# Minibinder mutations against the flagellar protein FlgN

Target, FlgN from Chloroflexota: MITAGTELTGGADGLVAVMESQGDVYRALLGLATSEQGAILEGDVSRLTEIVRLKEDLYDHLRALETERMTALVAIEAATGIAPDQATVSEIASRLPVEHATTLLRTGRELRGQAVALEEAQTANARLLEQSRALVDRWLQYLRTLLAGSVYTPDGVTPSLPGGRALDRSA

Starting minibinder: NLFDRAEKVVEKYEKGDDSDDDKEAKSEVFSSLSEFLVLLEKSKKIYKEYFGSSFFSKSLSNFLQ

Predicted structure:
Amino acid sequence: MITAGTELTGGADGLVAVMESQGDVYRALLGLATSEQGAILEGDVSRLTEIVRLKEDLYDHLRALETERMTALVAIEAATGIAPDQATVSEIASRLPVEHATTLLRTGRELRGQAVALEEAQTANARLLEQSRALVDRWLQYLRTLLAGSVYTPDGVTPSLPGGRALDRSA
Amino acid sequence: NLFDRAEKVVEKYEKGDDSDDDKEAKSEVFSSLSEFLVLLEKSKKIYKEYFGSSFFSKSLSNFLQ
């Protein structure tokens, strides 16, 4: 026999488990964001290929976990009275015994920090990606000229190469 | 790395050292840069698909309050 209190605390434990899994994926993606930065700055095609593949897989997993989170919220809707699309960690925690509430609040705080850190890292990488794309376009434009010019004249297009490796990162 | 290889191709051209052997090096560097560009665009697309969806990002942000 399952009571309303047991259904609620069991569902909250399930929600925490999903949130912990989300945190693990965010952490892995954050590590990849750092590795991606290095691969971009070094022009490492092989390394970037693998990083992009791993990113695809991890984001697919993250999408699946977002679906699992919504499923967990549906499972406790009757006990909490909270619609899943309006549910917050704070509101759910207010309906839990103190031990479960403490765990949920801590897990939510950790996940929020990881999600913010990943968003900031990916936003910075998006800027680096655009800078690198622009640099690579200039290299391709110049090399296209050399291949077309065929040894005798570098014709009237003078490529603008930015000062050395424009993607230098601070020490 | 790719940018060092590209720079070497340019240096040989500027010295007038542009032989048939250099044609393969230029073509390889061009191909590698083209592939790198594709990877950069793909990585940007993956980011935009996950974080560019205001509904998805806002849903998690709202939940975590």

All structures and outcomes described here are computed predictions, and none comes from a binding measurement.

## Trial 1: Y to V at position 13, S to L at 32, S to F at 34, F to Q at 63

This variant matches the starting binder in silico, so the starting sequence remains the template. In the binder's third helix, Q63 gives up the ring's contacts with target L15, M19 and L73 but hydrogen-bonds to target R69. Binder L32 settles against target V45, so gains and losses may cancel.

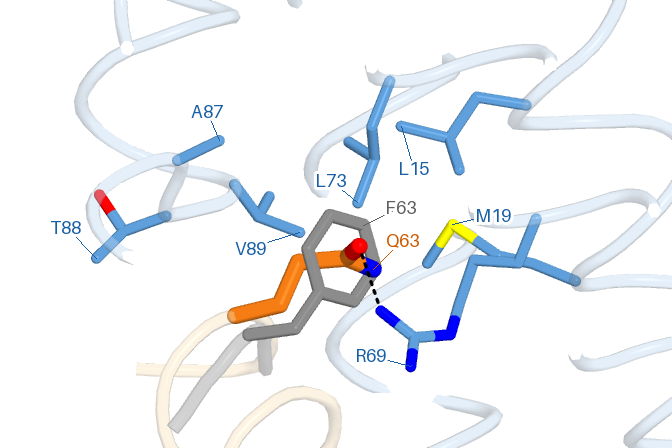
F to Q at position 63 beside target L15, M19, R69 and L73, with the old side chain gray, the new one orange and target residues blue. These views use one predicted model apiece and draw its polar contacts as dashes; only those that persist from model to model count as bonds in the text.

## Trial 2: F to A at position 36, L to V at 40, L to V at 60, L to I at 64

These mutations underperform the template by a wide margin in silico. In the binder's second helix, F36 covers a nonpolar patch of target I40, G43, V45, L48 and V136, where alanine makes no lasting contact. Binder V40 also loses target I40 and S132, and binder V60 loosens from target Y26. Lost hydrophobic burial is the likely cost.

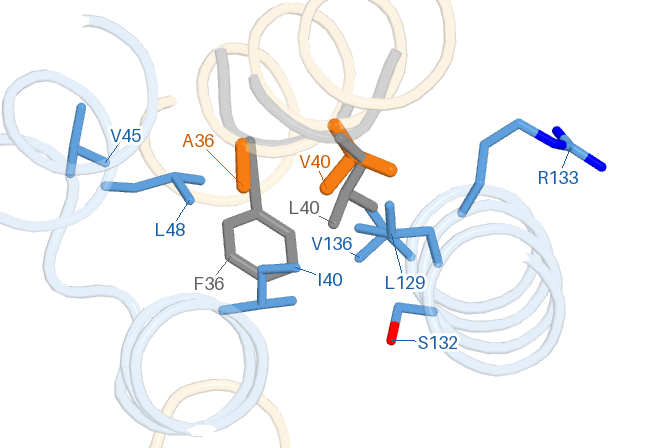
L to V at position 40 and F to A at 36, with target I40, V45, L48 and V136.

## Trial 3: N to Y at position 1, Y to W at 13, E to Q at 35, K to H at 42

In silico, the variant underperforms. Binder W13, in the first helix, adds target L143 and L147 to its contact with L146. Binder Y1 shifts from target E42 to D44, and binder H42 replaces a salt bridge to target E56 with a hydrogen bond. These contacts offer no clear explanation.

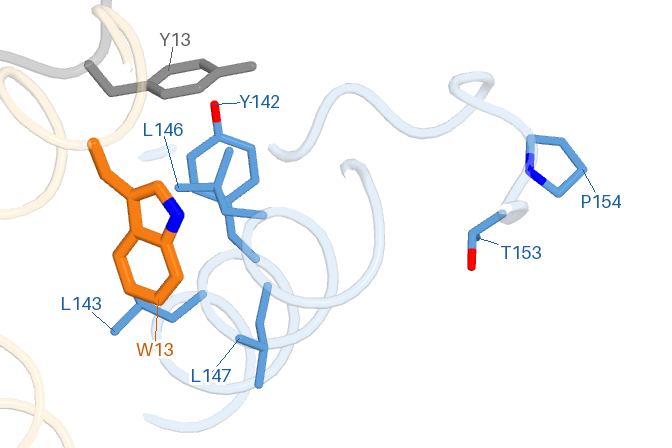
Y to W at position 13, with target L143, L146 and L147.

## Trial 4: Y to H at position 13, K to I at 44, F to G at 51, S to F at 61

The variant outperforms the template in silico and replaces it. Binder F61 lies against target R112, A115 and V116, where serine had no steady partner. Binder I44 trades a salt bridge with target E130 for contact with L129 and R133. The added nonpolar surface may outweigh the contacts with target Y59, L118 and E119 that binder loop position 51 loses, though no mutation is isolated.

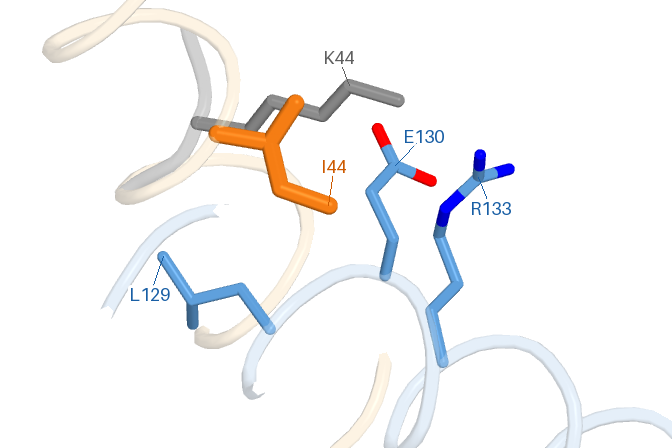
K to I at position 44, with target L129, E130 and R133.

## Trial 5: V to A at position 10, L to I at 60, F to W at 63

Together these mutations outperform the template in silico, and all three are carried forward. Binder W63 keeps the phenylalanine's partners and also reaches target A87 and I92, suggesting that the larger ring fills this largely hydrophobic site better. Binder I60 adds target E66 alongside Y26, while binder A10 retains target W139 and Y142.

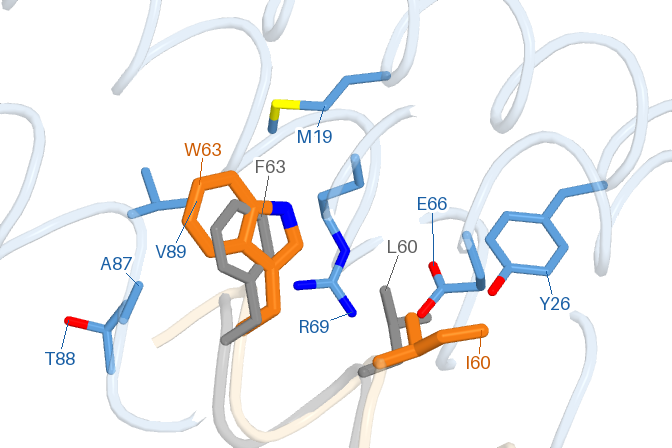
F to W at position 63 and L to I at 60, with target M19, Y26, E66 and A87.

## Trial 6: K to N at position 23, K to R at 26, F to V at 36

This combination underperforms in silico. Binder V36 holds only target L48 from the patch that phenylalanine covers, probably because it is too short. Binder R26 also loses target L146, and the binder's N-terminus slides from target E42 to L41.

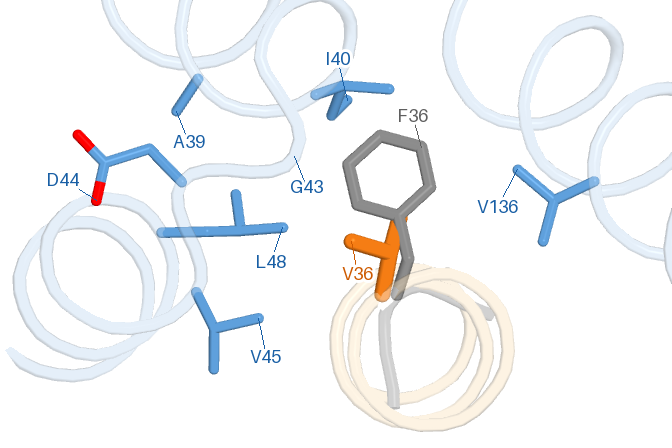
F to V at position 36, with target I40, V45, L48 and V136.

## Trial 7: K to I at position 23, I to L at 46, Q to N at 65

Performance in silico is essentially unchanged, and the template stays. Binder N65 preserves the hydrogen bonds to target V89 and S90, which use backbone atoms and plausibly tolerate a shorter side chain. Binder L46 keeps target K55 and Y59 and adds E56, while binder position 23 remains peripheral.

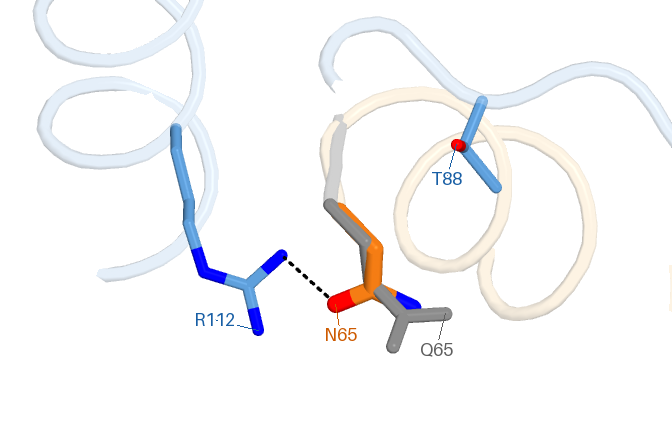
Q to N at position 65, with target T88 and R112.

## Trial 8: E to Q at position 41, Y to W at 50, F to Y at 56

The variant draws level with the template in silico and is not adopted. Binder W50 loses a hydrogen bond to target R63 but gains contact with L62, and the new hydroxyl of binder Y56 bonds to target Y26. Binder Q41 lets go of target R133. These exchanges appear to balance.

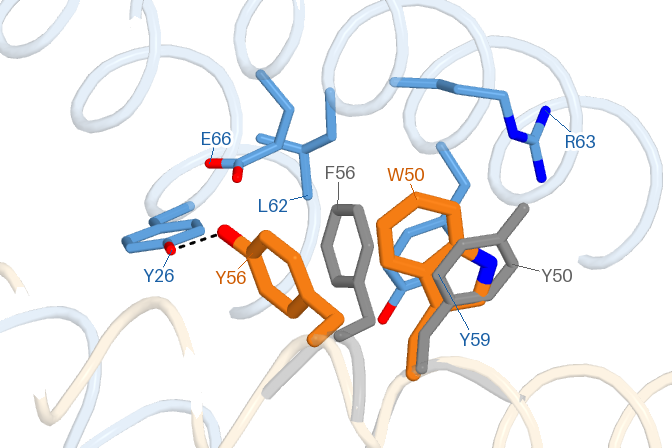
F to Y at position 56 and Y to W at 50, with target Y26, Y59, L62 and R63.

## Trial 9: H to F at position 13, L to F at 39, F to Q at 61, Q to R at 65

The result underperforms the template in silico. Polar Q61 on the binder abandons target A115 and V116, and binder F39 exchanges target V45 and T49 for V52. Either loss could matter, and the wider reach of binder F13 to target L143 and L147 does not rescue the set.

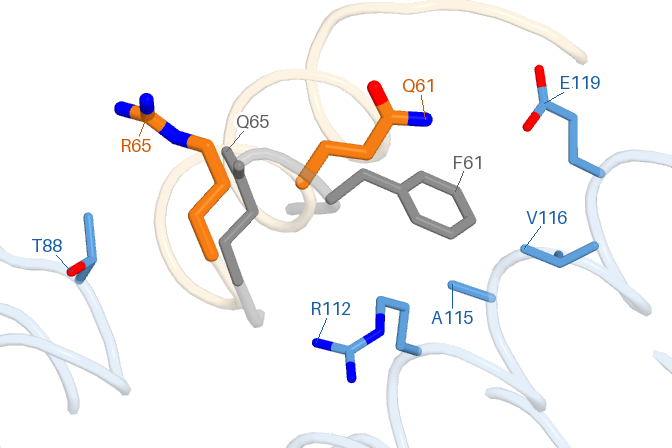
Q to R at position 65 and F to Q at 61, with target T88, R112, A115 and V116.

## Trial 10: A to L at position 6, L to F at 37, I to V at 44, Y to A at 50

Here the variant underperforms in silico. Binder A50 still meets target Y59 but loses both contact and hydrogen bond with R63. Binder L6 and F37 add target L143 and D137, respectively, yet binder F3 leaves target L135 and V136, possibly displaced by the added bulk.

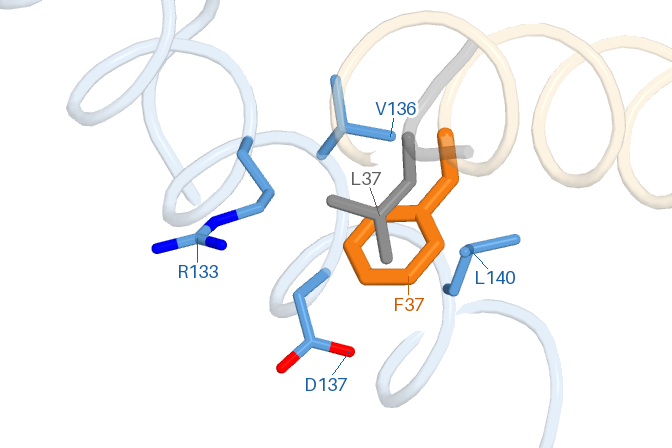
L to F at position 37, with target R133, V136, D137 and L140.

## Trial 11: E to P at position 7, E to D at 35, F to I at 36, Y to W at 50

In silico, this set underperforms severely. Binder I36 no longer reaches target I40 or V136. Binder P7 still touches target W139, but proline lacks the amide hydrogen that a helix needs and may distort the first helix. Tryptophan at 50 is a weaker suspect, given trial 8.

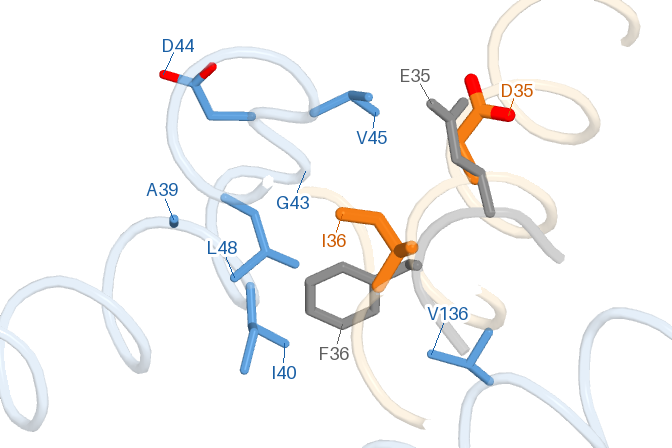
F to I at position 36 and E to D at 35, with target I40, V45, L48 and V136.

## Trial 12: L to P at position 33, Y to R at 50, S to T at 57

The mutations heavily underperform the template in silico. Binder P33 loses target V136 and may kink the second helix. Binder R50 forms a salt bridge with target D60 but gives up R63, while binder position 57 still only grazes target E119.

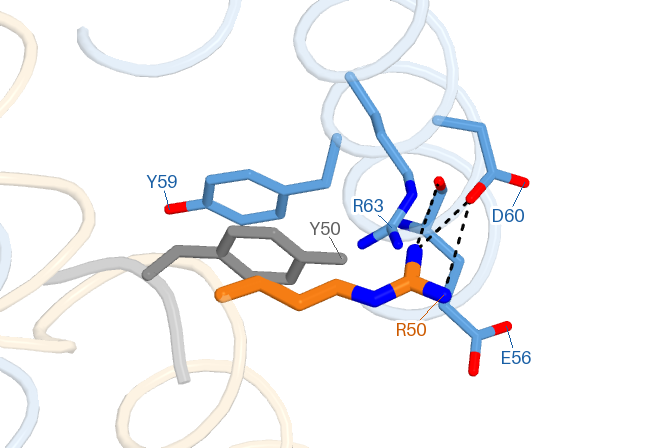
Y to R at position 50, with target Y59, D60 and R63.

## Trial 13: H to Y at position 13, F to L at 36, I to K at 44, W to F at 63

This variant underperforms in silico. Binder L36 retains only target V136, and binder F63 loses target A87, T88 and I92. Binder K44 restores the salt bridge to target E130 but sits near the like charge of R133. Three of the mutations are reversions, so leucine at 36 cannot be blamed alone.

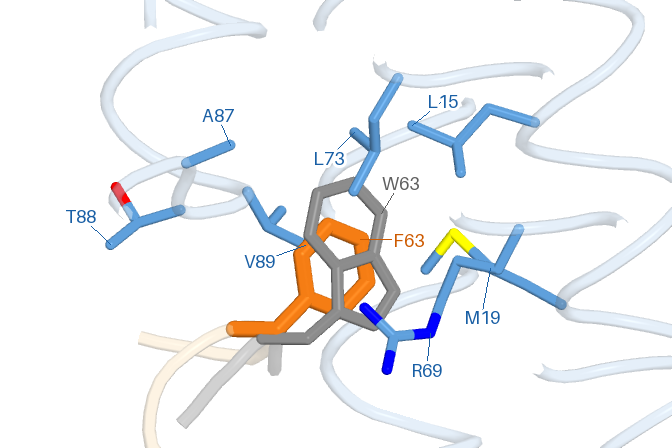
W to F at position 63, with target L15, M19, A87 and T88.

## Trial 14: K to I at position 23, I to Q at 44, I to L at 46

The outcome in silico is on par with the template, which is retained. Binder I23 and L46 behave as in trial 7. Binder Q44 stays against target L129 and hydrogen-bonds to R133, suggesting that this position need not be hydrophobic.

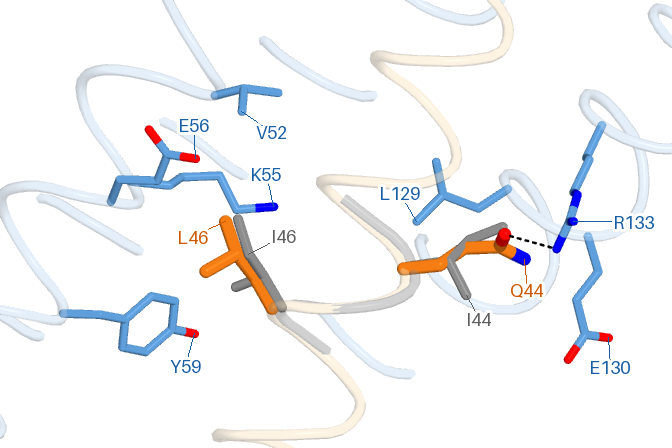
I to L at position 46 and I to Q at 44, with target K55, Y59, L129 and R133.

## Trial 15: E to D at position 14, S to E at 43, I to L at 44

These changes underperform in silico. Binder S43 hydrogen-bonds to both target E36 and K55, whereas glutamate forms a salt bridge with K55 but probably suffers repulsion from E36. The shorter binder D14 loses its hydrogen bond to target Y142. Binder L44 keeps target L129 and R133.

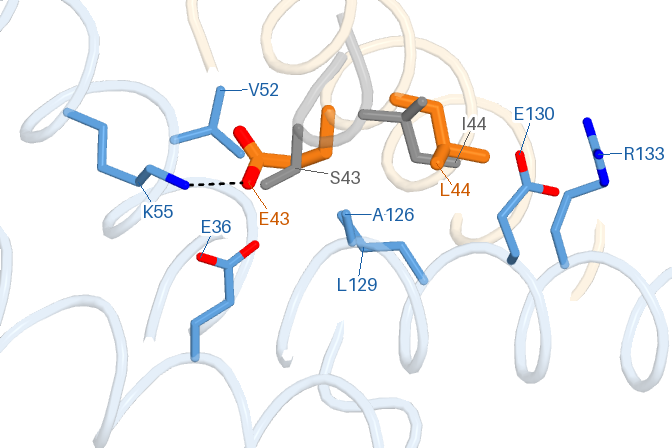
S to E at position 43 and I to L at 44, with target E36, K55, L129 and R133.

## Trial 16: F to H at position 3, L to V at 33, I to N at 44, F to W at 61

The variant underperforms in silico, and the gap is large. Binder H3 hydrogen-bonds to the backbone of target L41 but leaves L135, V136 and W139. Binder V33 also loses target V136 and W139, so this hydrophobic stretch is the likely weak point. Binder N44 scarcely reaches target L129, while binder W61 keeps target A115 and V116.

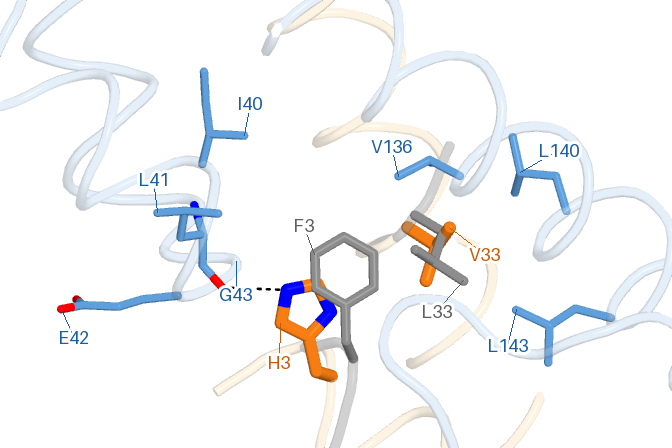
F to H at position 3 and L to V at 33, with target L41, V136, L140 and L143.

## Trial 17: V to K at position 9, L to E at 39, I to F at 46

A large drop follows, with the variant underperforming in silico. Binder E39 hydrogen-bonds to target T49 but loses V45 and places a charge against nonpolar L48, which is probably costly. Binder F46 keeps target K55 and Y59, and binder K9 has no stable target partner.

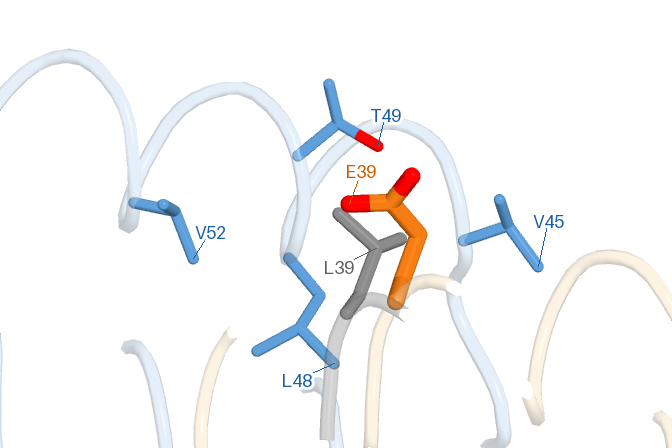
L to E at position 39, with target V45, L48, T49 and V52.

## Trial 18: L to Q at position 33, F to I at 36, L to P at 39, N to A at 62

This set greatly underperforms the template in silico. Binder Q33 loses target V136 and W139, binder I36 loses target I40 and L48, and binder P39 loses target V45. All three thin the second helix's hydrophobic face, and proline may also bend it.

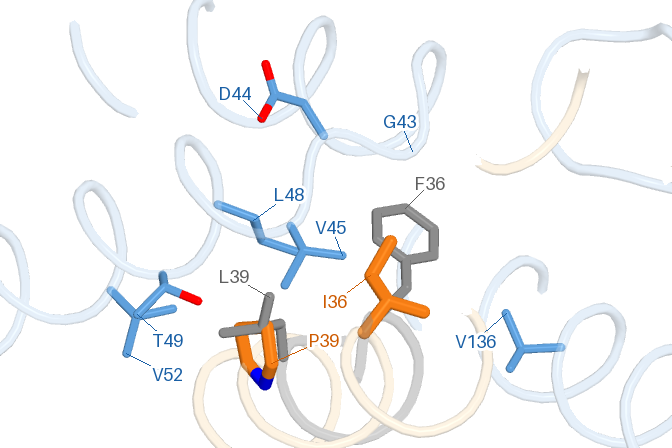
F to I at position 36 and L to P at 39, with target V45, L48, T49 and V136.

## Overall best design

The best design is the trial 5 template, which carries the mutations of trials 4 and 5. It outperforms the starting binder in silico, and its interface is predicted with confidence.

Sequence: NLFDRAEKVAEKHEKGDDSDDDKEAKSEVFSSLSEFLVLLEKSIKIYKEYGGSSFFSKSIFNWLQ

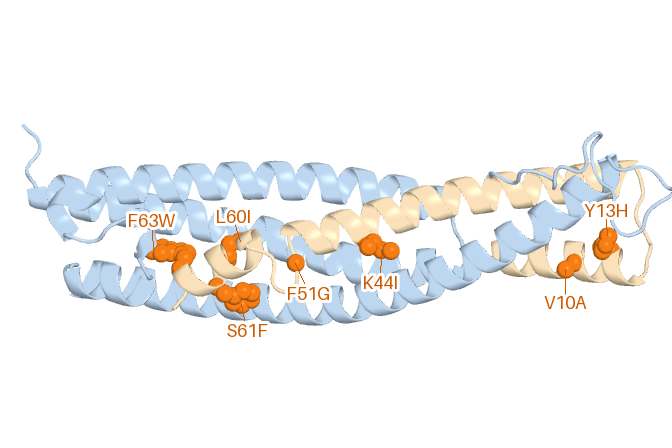
The whole complex, with the target pale blue, the binder pale orange and side chains that differ from the start as orange spheres.

## What the predictions favor against FlgN

Because mutations come in groups, each preference is an inference. The predictions favor a hydrophobic binder face, with phenylalanine at 3 and 36 and leucine at 33, 39 and 40, covering target I40, V45, L48, V136 and W139. Every variant that replaces binder L33, F36 or L39 underperforms.

In the binder's third helix, they favor phenylalanine at 61 against target A115 and V116, and tryptophan at 63 near target L15, M19 and I92, although glutamine at 63 is tolerated in trial 1. Backbone hydrogen bonds join this end to target V89 and S90.

Elsewhere on the binder, position 43 suits a small hydrogen-bonding residue between target E36 and K55. Position 44 accepts uncharged isoleucine or glutamine beside target R133, and position 50 suits an aromatic ring against target Y59 and R63.

The predictions disfavor proline within helices, smaller or polar residues on the hydrophobic face, and acidic side chains beside target E36 or L48.